The target is the probable 5-hydroxyisourate hydrolase R09H10.3 from Rhabditomorpha.

Target sequence: MNKFSLFFALTATLMTITESAVPTASISAHVLDISGGSPAGGVQILAYIQQNDDWTKIGSEFTQDNGRVDWVSPDFTLIPGTYRLVYITEPYYKAKNVESFYPYVEVVFNIRDATQHYHVPLTLSPWGYSTYRGS

Starting nanobody, numbered sequentially along the chain: QVQLVESGGALVQPGGSLRLSCAASGFTFSTSDMSWYRQAPGKEREWVAAIITLNNMISYEDSVKGRFTISRDDARNTVYLQMNSLKPEDTAVYYCARADRDGNRPRLYWGQGTQVTVSS

Backbone model:
Amino acid sequence: MNKFSLFFALTATLMTITESAVPTASISAHVLDISGGSPAGGVQILAYIQQNDDWTKIGSEFTQDNGRVDWVSPDFTLIPGTYRLVYITEPYYKAKNVESFYPYVEVVFNIRDATQHYHVPLTLSPWGYSTYRGS
Amino acid sequence: QVQLVESGGALVQPGGSLRLSCAASGFTFSTSDMSWYRQAPGKEREWVAAIITLNNMISYEDSVKGRFTISRDDARNTVYLQMNSLKPEDTAVYYCARADRDGNRPRLYWGQGTQVTVSS
Repeated sequence: MNKFSLFFALTATLMTITESAVPTASISAHVLDISGGSPAGGVQILAYIQQNDDWTKIGSEFTQDNGRVDWVSPDFTLIPGTYRLVYITEPYYKAKNVESFYPYVEVVFNIRDATQHYHVPLTLSPWGYSTYRGS
Repeated sequence: QVQLVESGGALVQPGGSLRLSCAASGFTFSTSDMSWYRQAPGKEREWVAAIITLNNMISYEDSVKGRFTISRDDARNTVYLQMNSLKPEDTAVYYCARADRDGNRPRLYWGQGTQVTVSS
């Protein structure tokens, strides 16, 4: 009598995957200087949420050398509402001795699902810009 | 390290009331923003209410305004959700949440949740 069939019995091991945290809703930004084809580092980005027709400041961050801010309001828990980012772009071009049309750029947008990540890039030149909801 | 423990979920009749509690530990509670979320069967988790230290701001999702009240007790490290005039649509697992503000990468910490069932 051969018990070899019992030797092939498979044991299923339940693997417990522990996650210490879930992804956090956030607002990130990026400034790309398309006139030079490079990221714009050291650009200040001010962040606001609208409350009762007024703007409450929720952050002030500077873009890194790669032109990015991972969280424009690191001390503010994201909630549904209307937000405004103010990109303080003039000093960036003044440091390059380049004349620019814009003293700053404002982008206003709505967040309805405060559990998602929102990326708000700015493609920037001295005399034009564009923005969109990125990823 | 961070722990959030929800309690107070129960089965209740439409029009009834419940008070949820969330006991917090492992962080400085008095300077932290706290939120409530809920997840109904087959749906995505949705935001319900927040109590935010900036300007002592309190905010609610539209469908719960006037019925739910968020509050906090900093001496007991506890956040509450008082739920009045409960409807069957409020049936969900309720979670409290805290954002981690000390890292380069933002994270939300969730409790295990407490079940609220509104049914006749």

All structures and effects on binding described here are computed, not measured, and reflect how a structure prediction model judges the interface.

## Variant 1: positions 108 and 109

If the binder is given L to F at position 108 and Y to F at position 109, it is expected to bind the target less well. These CDR3 mutations replace a branched side chain with a ring and remove a hydroxyl next door. Neither design has a reliable placement on the target, so contacts cannot explain the loss. The starting design remains the baseline, the best design so far and the parent of the next variant.

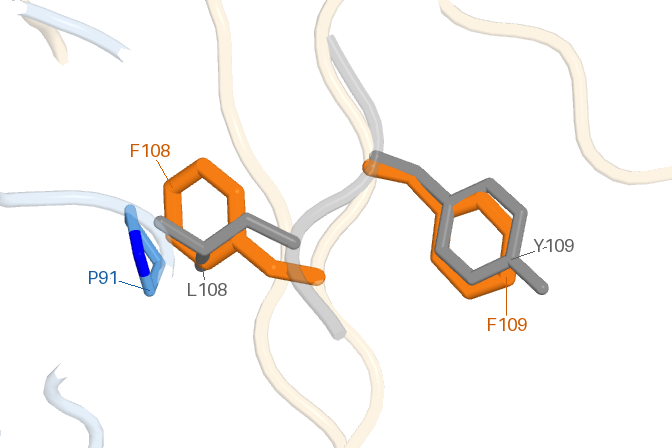
L to F at position 108 and Y to F at position 109 are shown with target P91, the old binder laid onto the new pose, with old side chains gray, new ones orange and target residues blue. Here and below, any dashes link polar atoms that lie close in one sampled model; a bond that most other predictions lack is treated as absent in the text.

## Variant 2: position 52

Versus the baseline, the variant with I to V at position 52 is predicted to be the weaker binder. Valine keeps the branched, hydrophobic character of this CDR2 residue but is one carbon smaller. The lost bulk may matter, although both poses are too uncertain to show how. I52 stays.

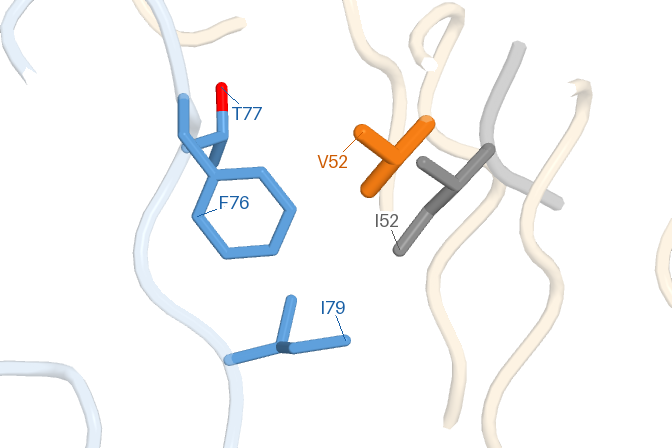
I to V at position 52, with target F76, T77 and I79.

## Variant 3: position 57

The computed result for M to E at position 57 is weaker binding. A flexible, nonpolar side chain in CDR2 becomes a carboxylate, which is generally costly to bury. With no dependable pose before or after, that explanation is only a possibility, and the mutation is dropped.

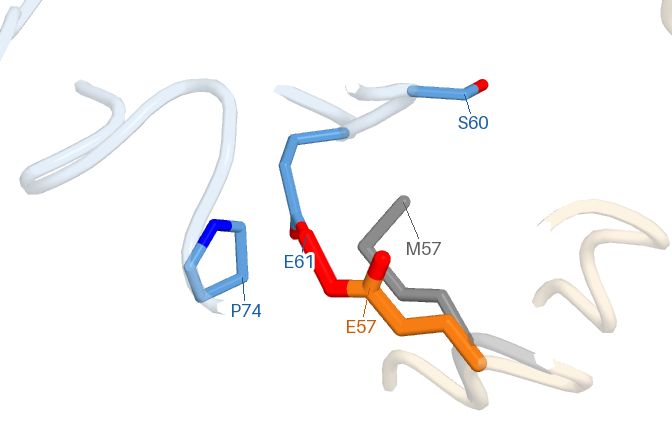
M to E at position 57, with the old binder laid onto the new pose and target S60, E61 and P74 drawn.

## Variant 4: positions 35 and 107

Following S to R at position 35 and R to K at position 107, the complex is predicted to show impaired binding. CDR1 gains a long cation in place of a small polar residue, while CDR3 keeps its charge but loses a guanidinium group. The binding mode remains unresolved and neither mutation can be singled out. Both are discarded.

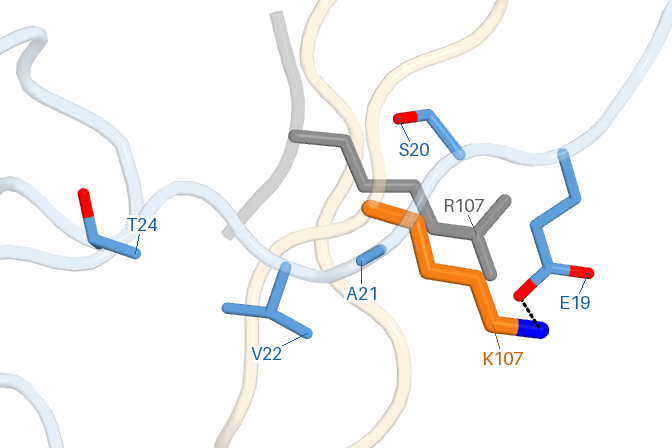
R to K at position 107, with target E19, S20, A21, V22 and T24.

## Variant 5: position 52

Given I to P at position 52, the binder is expected to hold the target less tightly. Proline removes a backbone NH and restricts the chain, which could distort CDR2, though there is no trustworthy pose to check this against. Since valine also fares worse, the size and shape of isoleucine may be useful here. The baseline keeps it.

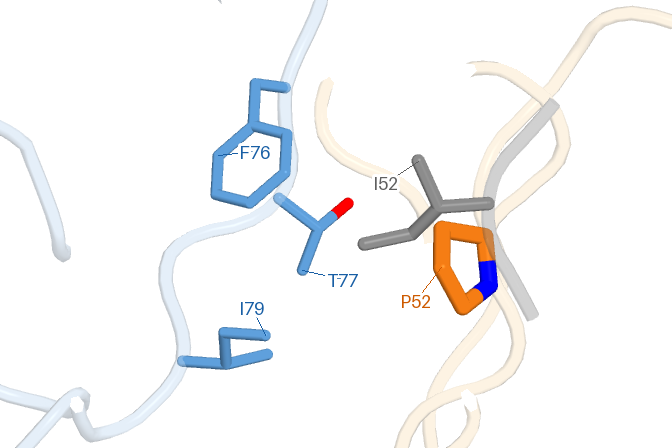
I to P at position 52, with target F76, T77 and I79.

## Variant 6: positions 52 and 106

Compared with the baseline, the variant with I to Y at position 52 and P to Y at position 106 is predicted to be the weaker binder. CDR2 and CDR3 each receive a large aromatic ring, and the binder still finds no well-defined position. The loss agrees with the other replacements of I52, but Y106 could also contribute. Neither is kept.

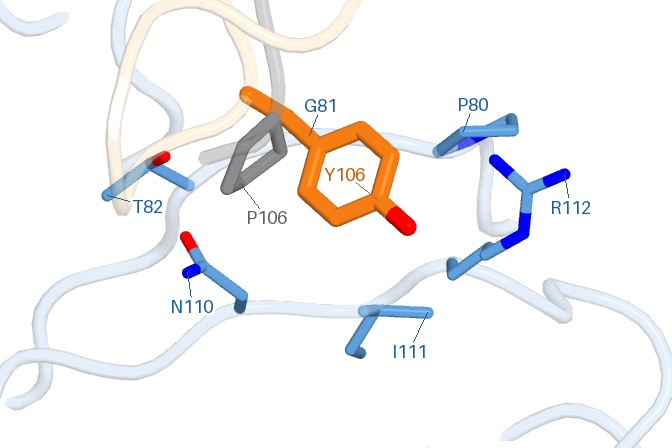
P to Y at position 106, with the old binder laid onto the new pose and target P80, G81, T82, N110, I111 and R112 drawn.

## Variant 7: position 33

For D to Q at position 33, the computed outcome is weaker binding. This CDR1 side chain stays polar but becomes longer and loses its negative charge. The uncertain poses do not reveal which change matters, and D33 is retained.

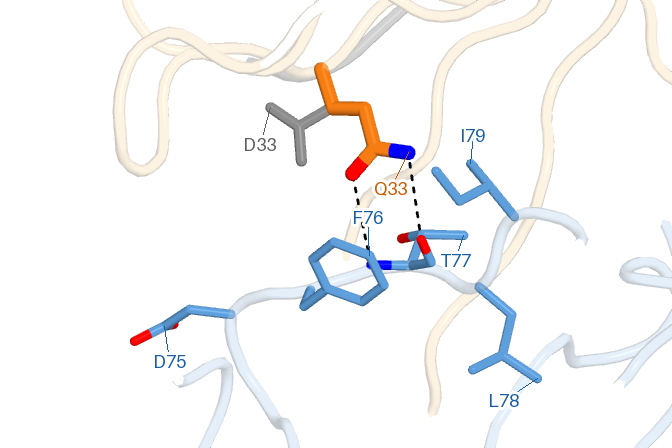
D to Q at position 33, with target D75, F76, T77, L78 and I79.

## Variant 8: position 106

After P to Q at position 106, the modelled complex shows greatly improved binding. The binder now has a well-defined place on the target. Q106, in CDR3, forms a main-chain hydrogen bond with the backbone of target A25, rests against target A25, W71 and L78, and hydrogen bonds to the backbone of L78.

Proline has neither a backbone NH nor a polar side chain. Glutamine supplies both, and plausibly anchors CDR3 between separate stretches of the target chain. Tyrosine also restores the NH, but its pairing with a mutation at position 52 leaves open whether that is enough. This variant becomes the baseline.

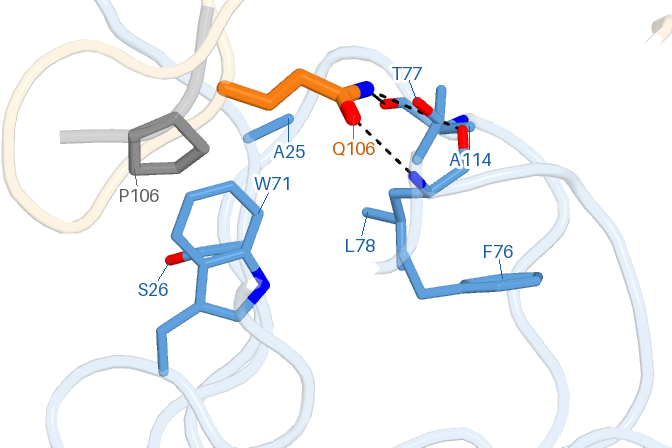
P to Q at position 106, with target A25, S26, W71, F76, T77, L78 and A114.

## Variant 9: position 57

If the binder receives M to F at position 57, it is expected to bind the target better. In CDR2, M57 lies against target Q51 and F76. F57 keeps these partners and also reaches the target's strand residues I49 and T56. A broad, rigid ring seems to cover this partly hydrophobic patch more fully, a reading compatible with the earlier loss for charged glutamate. F57 joins Q106 in the baseline.

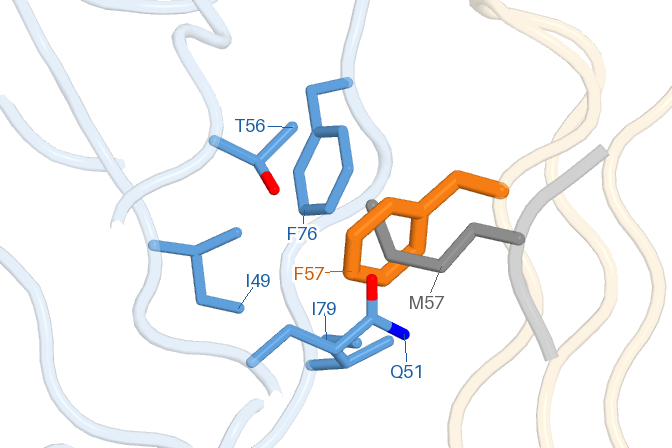
M to F at position 57, with target I49, Q51, T56, F76 and I79.

## Variant 10: position 53

Versus the baseline, the variant with T to R at position 53 is predicted to be about as good a binder. Neither side chain makes a persistent contact with the target from this CDR2 position. The added length and charge presumably go into solvent, and the mutation is not carried forward.

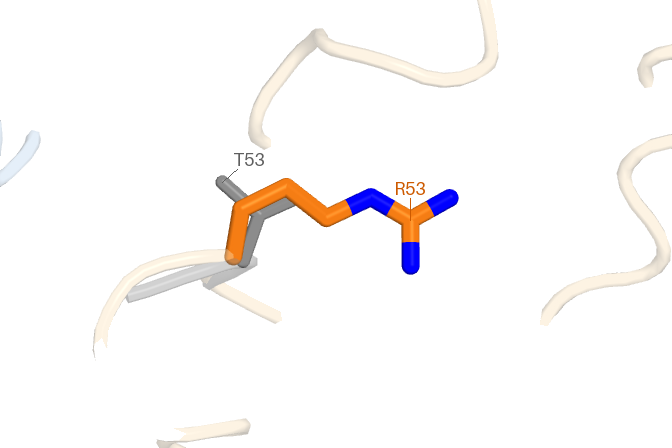
T to R at position 53, with no target residue near enough to be drawn.

## Variant 11: position 101

With R to K at position 101, computed binding is essentially unaltered. Both residues lean on target W71 from CDR3. Each offers an aliphatic stem and a positive tip, features that suit a tryptophan neighbor and may make them interchangeable here. The baseline does not change.

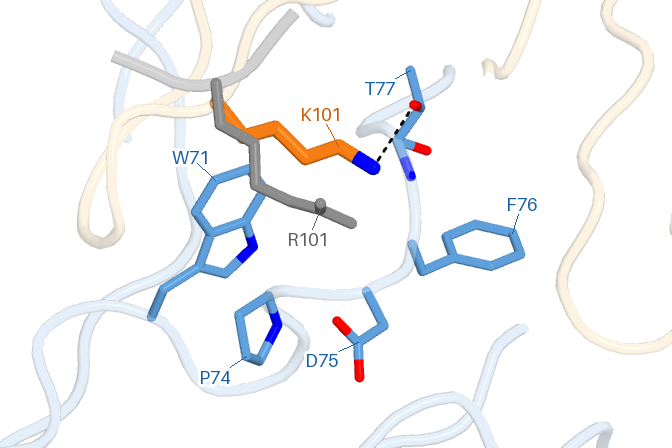
R to K at position 101, with target W71, P74, D75, F76 and T77.

## Variant 12: position 105

Following R to Q at position 105, the complex is expected to show much the same binding. R105 in CDR3 lies against target T24 and H117, hydrogen bonding to the T24 backbone and to H117. Q105 retains only the packing against T24. The lost bonds apparently bring little net benefit, as is common where water competes for polar groups. R105 stays.

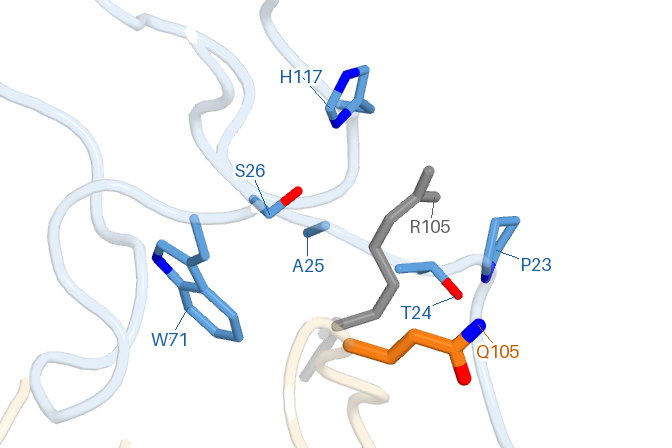
R to Q at position 105, with target P23, T24, A25, S26, W71 and H117.

## Variant 13: position 104

With N to G at position 104, the binder is predicted to bind about as well as before. N104 in CDR3 makes a backbone hydrogen bond to target S26, and both touches and hydrogen bonds to target D70. Glycine only grazes target S26, D70 and W71.

Elsewhere, binder R101 gains contact with target D75 and a hydrogen bond to target T77, while binder R107 loses target A21. The loop may be compensating for the missing side chain. The baseline keeps N104.

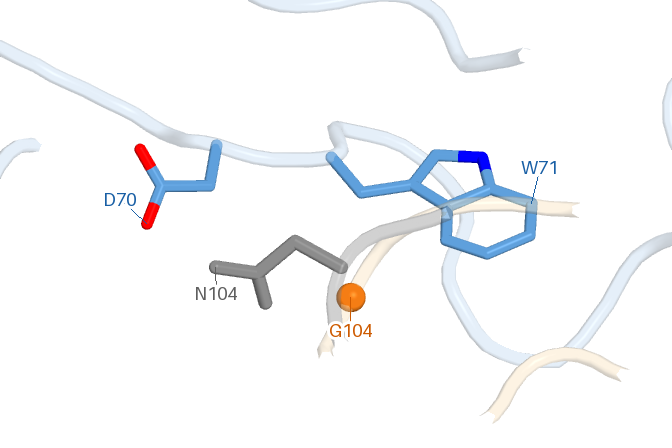
N to G at position 104, with target D70 and W71.

## Variant 14: position 59

Against the baseline, the variant with S to L at position 59 is expected to be a far weaker binder. S59 in CDR2 only brushes target Q51 and I79, whereas leucine sits against I79. An added hydrophobic contact does not itself explain so large a loss. One inference is that there is little room here, and the larger residue disturbs the fit of its neighbors. S59 is retained.

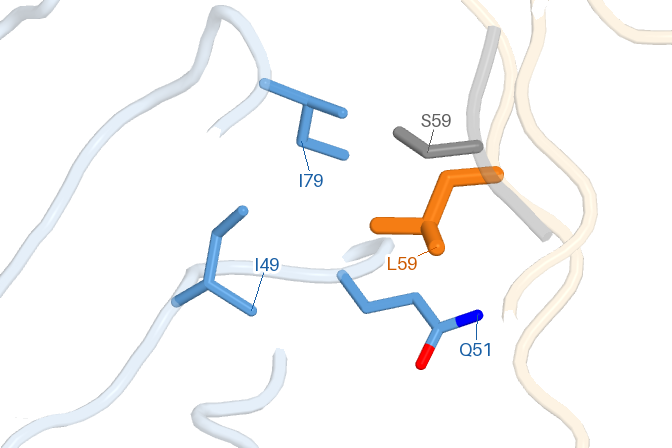
S to L at position 59, with target I49, Q51 and I79.

## Variant 15: positions 101 and 102

The computed effect of R to K at position 101 together with D to S at position 102 is tighter binding. K101 keeps the contact with target W71 and adds target D75, while position 102 has no lasting target contact before or after. Further along CDR3, R105 gains a hydrogen bond to target T24, and R107 exchanges target A21 for V22.

K101 alone makes no clear difference on this same baseline, so the gain appears to need S102, alone or in combination. Removing a negative charge might reshape the loop or ease its approach to the target's acidic D70 and D75. Both mutations enter the baseline.

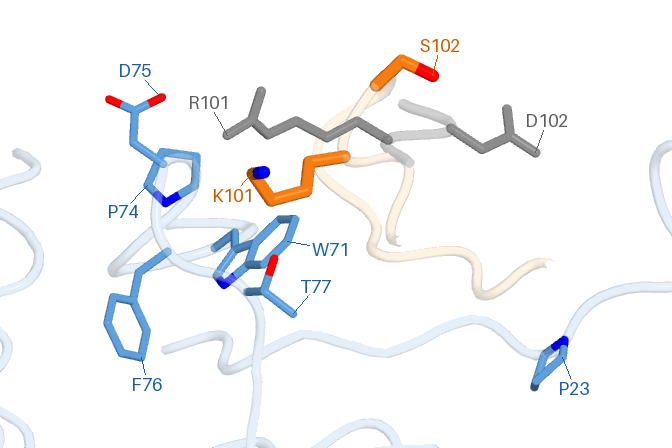
R to K at position 101 and D to S at position 102, with target P23, W71, P74, D75, F76 and T77.

## Variant 16: positions 104 and 105

After N to F at position 104 and R to K at position 105, the modelled complex shows impaired binding. F104 lies against target D70, as N104 does. K105 still touches target T24 but lacks arginine's hydrogen bond to it. Binder L108 and W110 gain contact with target V22.

A nonpolar ring beside a carboxylate is a plausible cost, particularly as glycine at 104 and glutamine at 105 are each tolerated on the previous baseline. Neither new mutation is tested alone, however, so the cause remains open. Both are dropped.

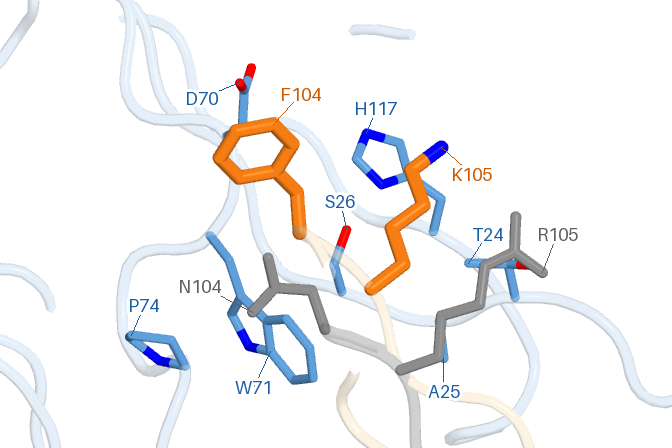
N to F at position 104 and R to K at position 105, with target T24, A25, S26, D70, W71, P74 and H117.

## The resulting design

Variant 15 ranks best overall. It carries M to F at position 57, R to K at position 101, D to S at position 102 and P to Q at position 106. It is predicted to bind far better than the starting design, through a confidently modelled interface.

Final sequence: QVQLVESGGALVQPGGSLRLSCAASGFTFSTSDMSWYRQAPGKEREWVAAIITLNNFISYEDSVKGRFTISRDDARNTVYLQMNSLKPEDTAVYYCARADKSGNRQRLYWGQGTQVTVSS

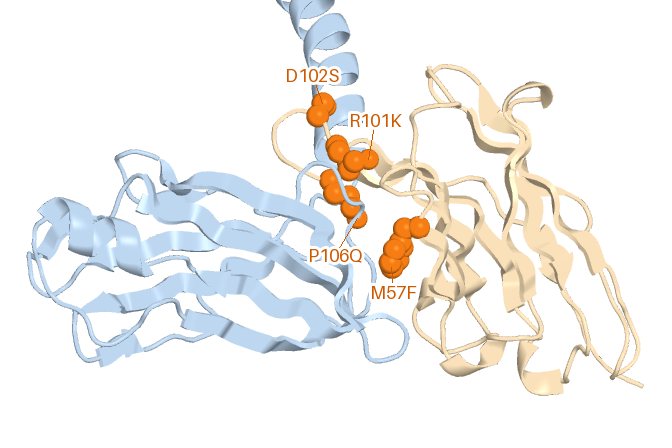
The whole final complex, with the target pale blue, the binder pale orange and the side chains that differ from the start as orange spheres.

## What the target asks of a binder

The predictions most strongly favor glutamine at binder position 106, where it bonds to the backbones of target A25 and L78 and nestles against target W71 and T77. Around it, binder R105, R107 and Y109 cover the target loop at V22 and T24. Binder position 101 accepts either long cation beside target W71, with the pairing of K101 and S102 preferred.

They also favor a hydrophobic CDR2. An aromatic ring at binder position 57 spans target I49, Q51, T56 and F76, while binder I52 meets target F76, T77 and I79. Binder L54 and framework W47 extend this surface, though neither is varied, and binder D33 adds a hydrogen bond to target T77. I52 and D33 appear worth keeping, although their replacements are tested only in designs with uncertain poses.

In the binder, the predictions argue above all against leucine's bulk at position 59, and also against glutamate at 57, valine or proline at 52, and F104 combined with K105. The single mutations at 53, 104 and 105 change little, even where hydrogen bonds are lost. Predicted binding to this target seems to depend most on backbone anchoring and well-fitted hydrophobic side chains, and an added contact does not guarantee a gain.